# Reading a minibinder's interface with an SLH domain protein

One tyrosine in our target, an SLH domain protein from Treponema, meets the starting binder in two ways: it rests against a tryptophan and hydrogen-bonds to the backbone nearby.

Target: MKKMCVLPAVFVLCVTAYAQRADFVTRLIAADKATYGEVCYLSAVYQGFVGENASYEDALHALVQKGQVNFRADVNGAVTLQELSWLMAKLWDIKGGLMYRATKQSARYTFRQFKVDGILPATADPSKKASGSDVLNMYTACLRTYGGAE

Starting minibinder: SPEAERKARYIELNRRAYAAFLRFAEDPETKRMSPDEKARSAWRLLRDVGVDVDFVPLEDLREAFANGKTATTAAWHLGGILSRVNEAEQ

Here is the predicted structure of the unmutated complex.
């Protein structure tokens, strides 16, 4: 009797587990301003440096250890489109032209490359504070443009 | 307000779509599918949860499975897709 009622409870737990795993993206798309924590989490999970259950601080620290993020970055700080482009570019092997390859240590030239490659419109403001939707739009555009190399 | 209500529907739609996508992507039967089969199945499940799939390129779904690395990072591709659906409805 009561042992046979376990199935409904297990089903409910499985459904909520998938919903909880969707929480990162759902919260991100709702955010008017994305944080370094969120962007670093996306990047570090994508690169395999941390697992899905890592904290935003663990993700940021992992990227600092890889030399991809300045150790002084604020996990709760806003991210500009230029900074986002820099962080996003680390996820893929972006060929670009000779000038890009010579200057890809610069967020400014990475942002320009994203305009050239159509990741961002030519009119994009590098100082705009990125929304959570901007993060995911850039991720999708980059995956579409650069993801086939793997 | 109408904008607040639209944003709430967008967020809820995204939650349903991600949950369904993750369940599909982690199903052992899915691992036997080709990228094209996965993309078509994912397109159908998005339609079934209420996404306006006229704004969902099949190529984006194929690329999510081919290039996403894990089910979770593949599912993040839906964020950009659903953002475009939201923009098209403005």
């Amino acid at each position: 009797m009561k042992k046979m009622c376990v199935l409904p409870a297990v089903f409910v737990l499985c459904v909520t587990a998938y919903a909880q795993r969707a929480d990162f993206v759902t919260r991100l798309i709702a955010a008017d301003k994305a944080t370094y924590g969120e962007v670093c989490y996306l990047s570090a999970v994508y690169q395999g440096f941390v697992g899905e259950n890592a904290s935003y601080e663990d993700a940021l620290h992992a990227l600092v250890q890889k030399g991809q993020v300045n150790f002084r970055a604020d996990v709760n700080g806003a991210v500009t489109l230029q900074e986002l482009s820099w962080l996003m570019a680390k996820l893929w092997d972006i060929k670009g032209g000779l000038m890009y390859r010579a200057t890809k240590q610069s967020a400014r030239y990475t942002f320009r490359q994203f305009k050239v490659d159509g990741i961002l419109p030519a009119t994009a403001d590098p100082s705009k504070k990125a929304s959570g939707s901007d993060v995911l739009n850039m991720y999708t555009a980059c995956l579409r443009t650069y993801g086939g190399a793997e | 307000s109408p904008e607040a209500e639209r944003k709430a529907r967008y967020i809820e739609l995204n939650r349903r779509a991600y949950a369904a996508f993750l369940r599909f992507a982690e199903d052992p039967e899915t691992k036997r599918m080709s990228p094209d089969e996965k993309a078509r199945s994912a397109w159908r499940l998005l339609r079934d949860v209420g996404v306006d799939v006229d704004f969902v390129p099949l190529e984006d779904l194929r690329e999510a499975f081919a290039n996403g690395k894990t089910a979770t990072t593949a599912a993040w591709h839906l964020g950009g897709i659903l953002s475009r659906v939201n923009e098209a409805e403005q």

That residue is the target's Tyr139, in a largely helical site mixing nonpolar and charged side chains. All structures and binding effects here are model predictions, so experiments might show something different. Each variant is compared with the parent sequence, the best design so far.

## L22F+K69R+T72F+E87I

Say we engineer these changes into the binder. Gain, loss, or no real difference? A large predicted loss, with no reliable bound structure. Phenylalanine cannot make binder Thr72's hydrogen bonds to target Arg21 and Glu52, one possible cause among several.

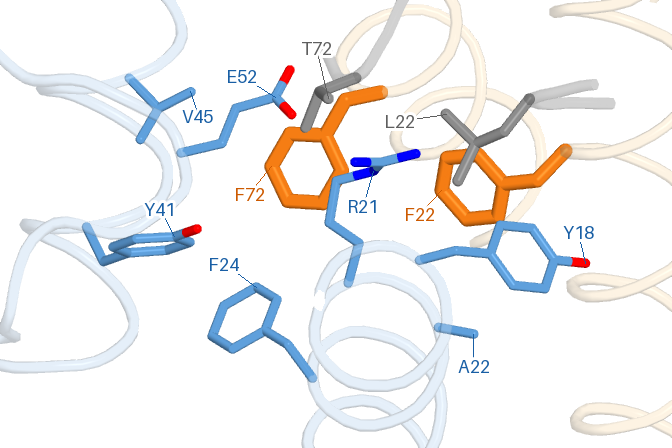
T72F and L22F, with old side chains gray, new ones orange, and target residues including Tyr18, Arg21 and Glu52 blue. Throughout, dashed lines are the polar contacts of just the one model drawn; the discussion ignores those that don't recur across predictions.

## N67Y

Does N67Y make the binder less sticky? No, it is predicted to be stickier, and it becomes the parent sequence. Position 67 loses a backbone hydrogen bond to target Tyr46 but adds target Gly148 to its contacts with Leu143 and Gly147. The broader ring may help, as may a new salt bridge from binder Glu63 to target Arg144.

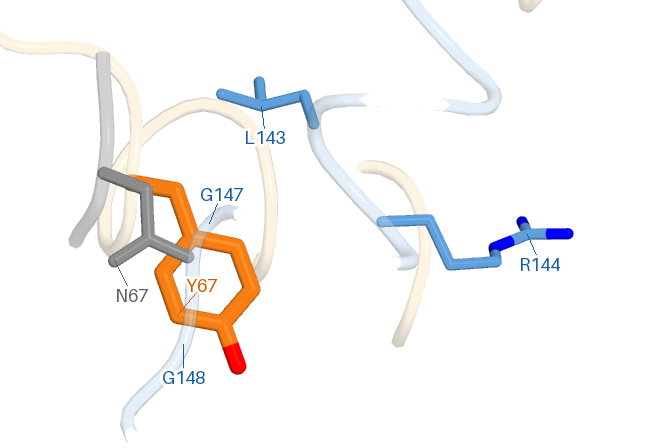
N67Y beside target Leu143, Arg144, Gly147 and Gly148.

## Y18V

What does Y18V do to complex formation? It is predicted to favour it, and we keep the change. Valine gives up a hydrogen bond to target Arg21's backbone but still sits against target Ala22 and Val25. A compact hydrophobic group apparently suits these small nonpolar partners.

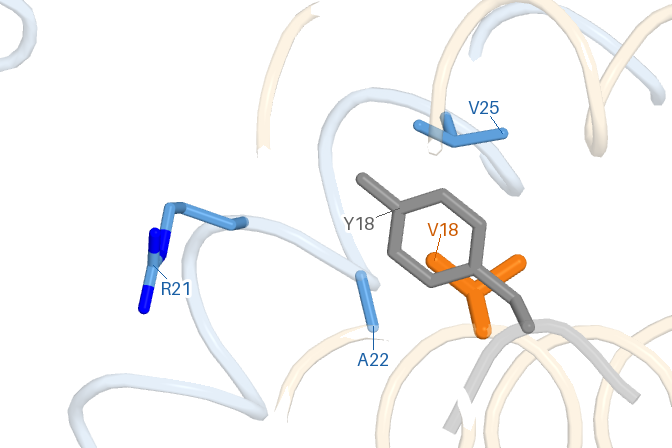
Y18V beside target Arg21, Ala22 and Val25.

## A19S

Assume we introduce A19S. Is binding predicted to drop? No, it stays about level, and the parent sequence stands. Either small side chain only grazes target Tyr18 and Ala22, probably leaving the hydroxyl little to do.

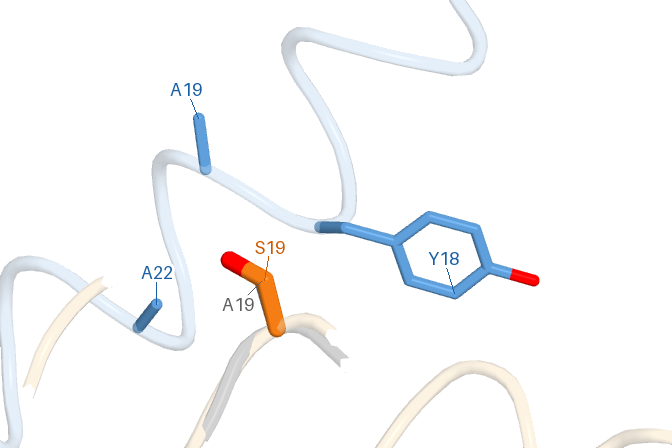
A19S near target Tyr18, Ala19 and Ala22.

## L82E

Will L82E let the binder engage more strongly? No, less strongly, by prediction. Leu82, on the binder's fifth helix, brushes target Ile29, while glutamate finds no lasting partner. A charge may be unwelcome at this nonpolar edge.

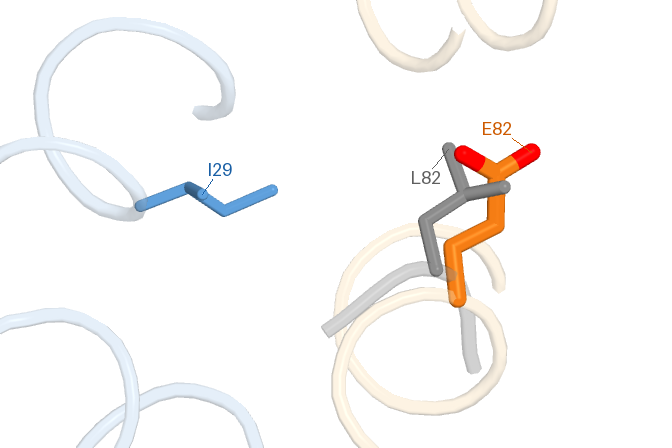
L82E near target Ile29.

## A19M+R23Y+T73Y+R84P

Is it fair to say this variant outperforms the parent sequence? No, its predicted binding is far worse, and no dependable complex emerges. Proline may disrupt the binder's fifth helix, or the tyrosine at 73 may crowd target Tyr46 and Tyr139.

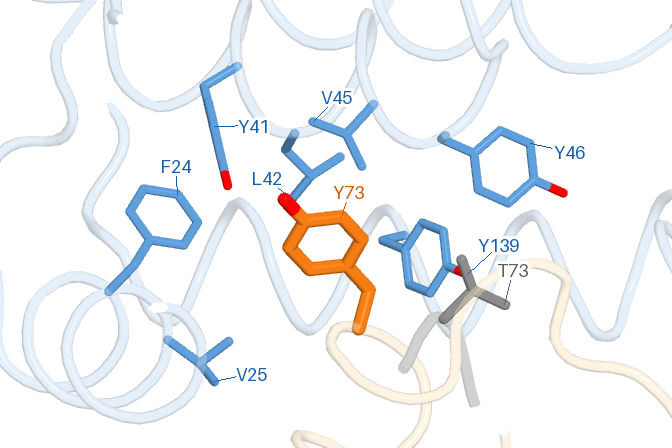
T73Y among target residues including Tyr46 and Tyr139.

## L22F

Say we make L22F alone. Gain, loss, or neither? Neither, in the prediction. Leucine lies against target Tyr18 and Arg21, and phenylalanine against Arg21 and Ala22, so either hydrophobic side chain seems to serve.

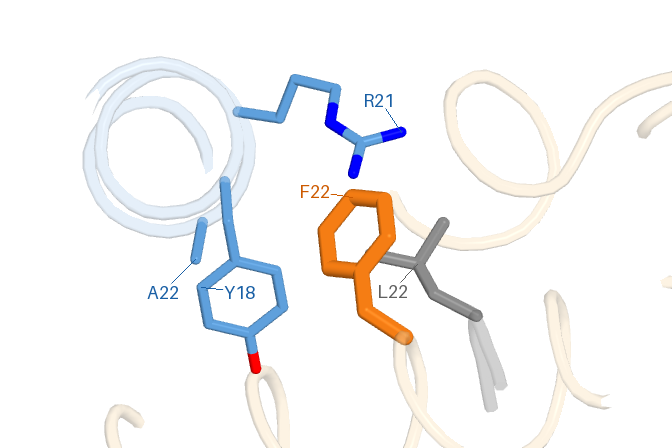
L22F beside target Tyr18, Arg21 and Ala22.

## K69E+T70R+W76V+E87H

With these changes, is the binder less sticky? Yes, it is modelled as less sticky. Binder Trp76 spans target Phe24, Leu42, Val45, Tyr46 and Tyr139, whereas valine reaches only Leu42 and Tyr139. An underfilled pocket is a plausible cause, although binder position 69 also loses its contact with target Tyr46.

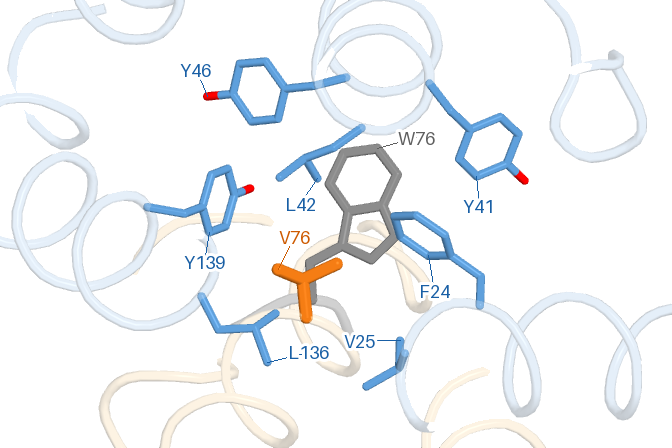
W76V among target residues including Phe24, Leu42 and Tyr139.

## E87S

How does E87S affect complex formation? It is predicted to leave it essentially unaffected. Binder Glu87 only skims target Asn137, so serine, with no stable contact, probably forfeits little.

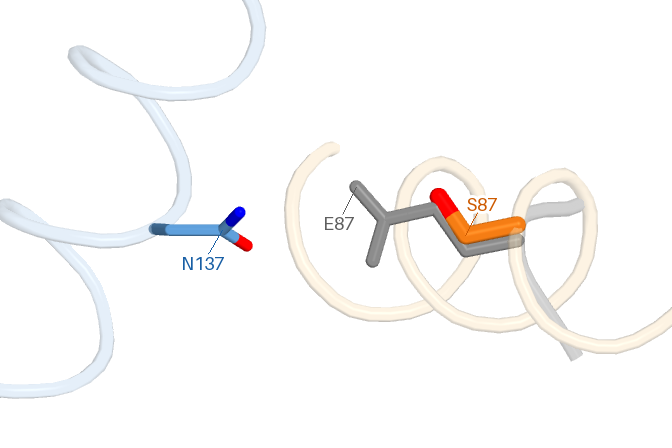
E87S near target Asn137.

## R15V+D60E+K69S+E87T

Suppose we make all four. Is binding predicted to drop? Yes. Binder position 15 trades its salt bridge with target Asp23 for packing against target Ala19 and Thr26, and position 69 lets go of target Tyr46. Either loss could matter, while binder Glu60 preserves the bridge to target Arg144.

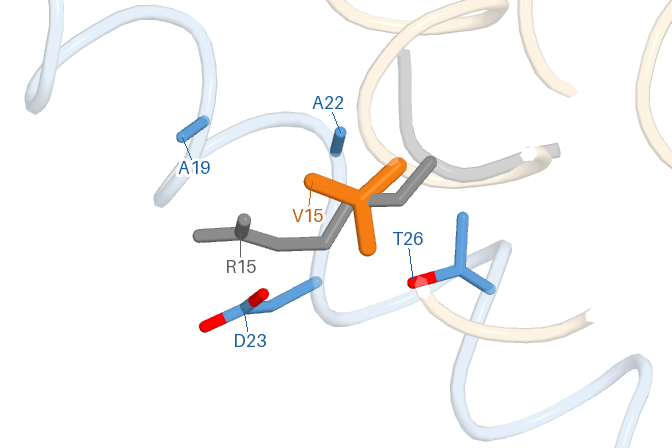
R15V beside target Ala19, Ala22, Asp23 and Thr26.

## L22Y+R23Y+Y67Q+G80Q

Will this set engage the target more strongly? No, far less strongly in the prediction, which yields no trustworthy arrangement. Binder Gly80 lies close to target Leu136, Asn137 and Thr140, where glutamine may not fit. The ring at 67 also disappears, so blame is uncertain.

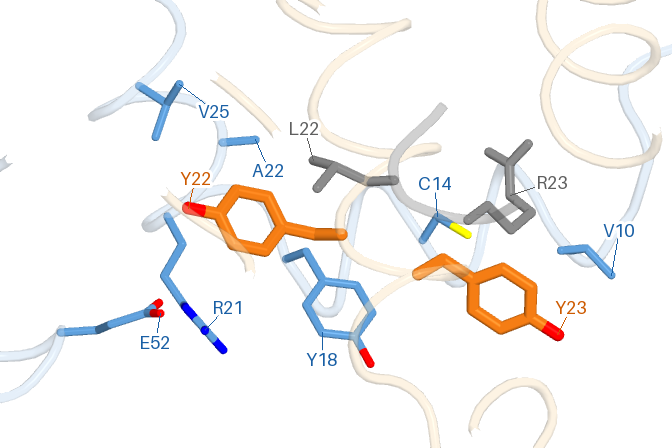
L22Y and R23Y near target residues including Tyr18, Arg21 and Ala22.

## L22K

Does L22K outperform the parent sequence? No, its computed binding falls far short. Lysine abandons leucine's packing against target Tyr18 and Arg21 and scarcely reaches Ala22. Since phenylalanine is tolerated, the likely trouble is replacing a hydrophobic group with a positive charge beside an arginine.

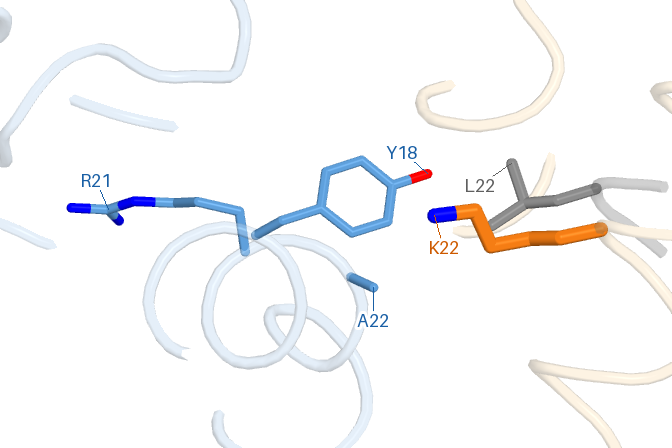
L22K beside target Tyr18, Arg21 and Ala22.

## G68I

Say we put G68I into the loop before the binder's fifth helix. Gain, loss, or no real difference? No real difference is predicted. Isoleucine rests on target Leu143, which glycine hardly reaches, so added contact need not mean added affinity.

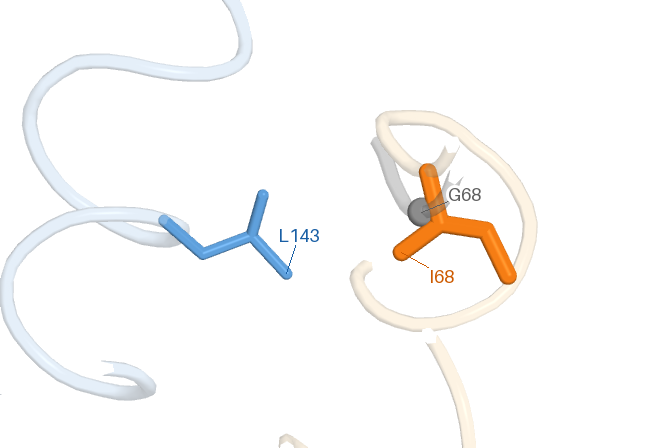
G68I beside target Leu143.

## K7H+R15M+A19L+R23M

Do these first-helix changes leave the binder less sticky? No, it is predicted to be about equally sticky. Binder position 7 loses its hydrogen bond to target Ala30's backbone, and position 15 its salt bridge. However, binder Met15 lies along target Ala19, Ala22, Asp23 and Thr26, which may compensate.

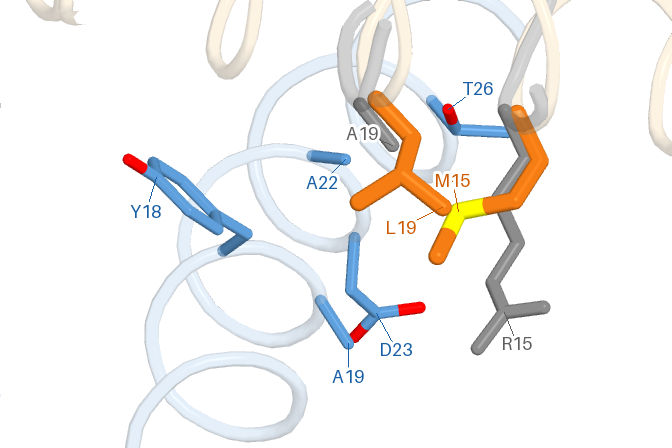
R15M and A19L beside target Tyr18, Ala19, Ala22, Asp23 and Thr26.

## V18S

What do you expect of V18S? Complex formation is predicted to be strongly disfavoured. Valine's packing against target Ala22 and Val25 dwindles to a faint touch on Val25. Although valine improves on tyrosine, serine seems too small and polar for this patch.

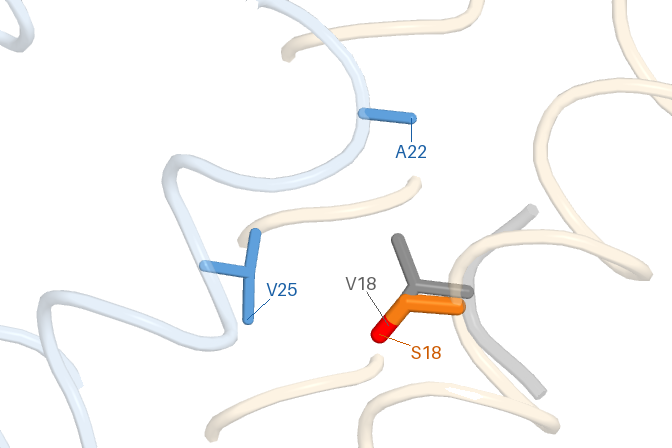
V18S beside target Ala22 and Val25.

## T73L

Assume T73L is introduced. Is binding predicted to fall? No, it holds roughly level. Leucine keeps threonine's contact with target Tyr46 but loses the backbone hydrogen bond to target Tyr139, suggesting that bond is dispensable here.

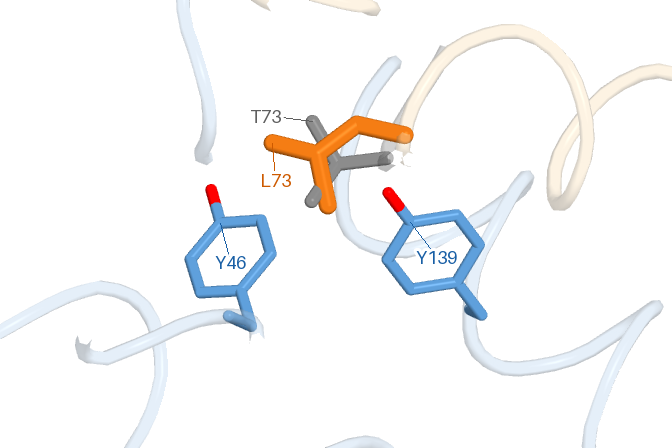
T73L beside target Tyr46 and Tyr139.

## L22S+E26F+Y67L+W76V

Will these changes strengthen engagement? No, it is predicted to weaken greatly, with no credible bound structure. Three packing side chains shrink, and phenylalanine cannot replace binder Glu26's salt bridge to target Arg21. Their separate costs are unknown.

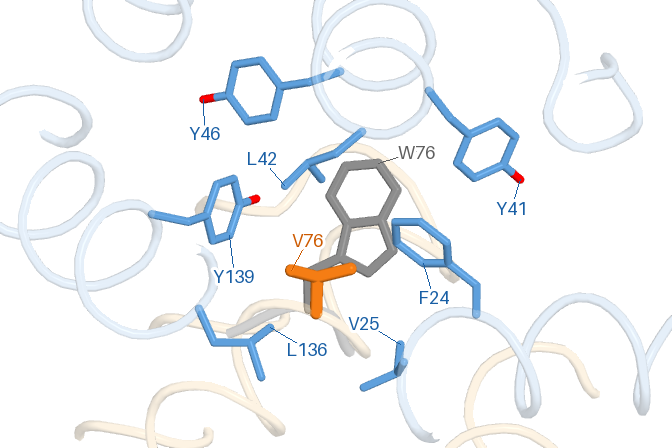
W76V facing target residues including Leu42, Tyr46 and Tyr139.

## Y10L+F24Q+H77M+N86D

Can we say this variant outperforms the parent sequence? Yes, its predicted binding is better, and we keep all four changes. Binder His77 contacts target Thr140 and Leu143, whereas methionine contacts Tyr139 and Leu143, plausibly a better nonpolar match. The other three positions have little or no target contact, but none of the changes is tested alone, so the credit stays with the set.

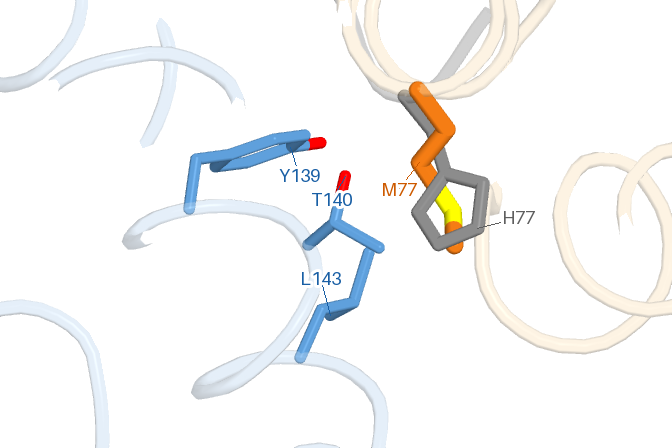
H77M beside target Tyr139, Thr140 and Leu143.

## A71M

Say we engineer A71M. Gain, loss, or neither? A large predicted loss. Neither side chain holds a target contact, so direct contacts do not explain it. Extra bulk may shift the binder's helices, since its Val18 loses target Val25 and its Trp76 loses target Tyr46.

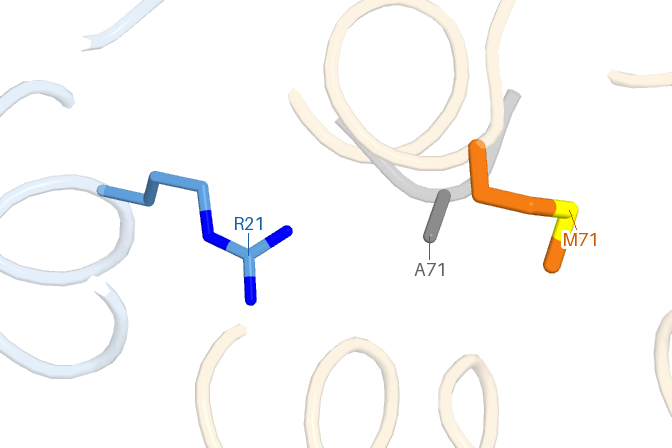
A71M near target Arg21.

## The design with Y10L+Y18V+F24Q+N67Y+H77M+N86D

The best design overall, predicted to bind far better than the start, is: SPEAERKARLIELNRRAVAAFLRQAEDPETKRMSPDEKARSAWRLLRDVGVDVDFVPLEDLREAFAYGKTATTAAWMLGGILSRVDEAEQ

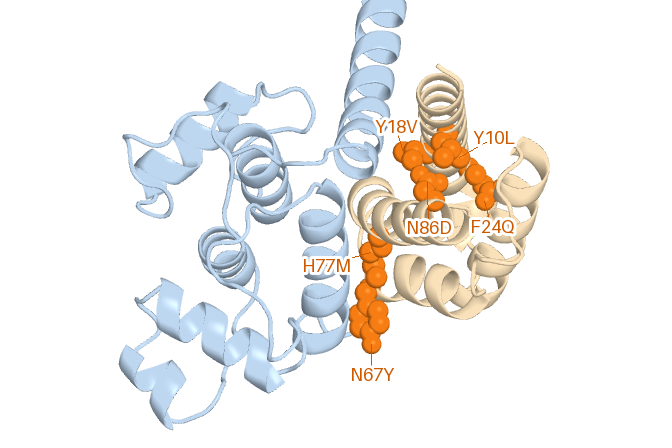
The final complex, with the target pale blue, the binder pale orange, and side chains that differ from the start as orange spheres.

So what does this target want? On the binder's first helix, the predictions favour a compact hydrophobic residue at 18, against target Ala22 and Val25, and leucine or phenylalanine at 22, beside target Arg21. They also favour tyrosine at 67, over target Leu143. Tryptophan at 76 and methionine at 77 suit the surface around target Tyr139, though that evidence comes from combined changes.

Around this core, the best design keeps polar links from binder Arg15, Glu26, Glu63 and Thr72 to target Asp23, Arg21, Arg144 and Glu52, respectively. The predictions argue against serine at binder position 18, lysine at 22, glutamate at 82 and the bulk of methionine at 71.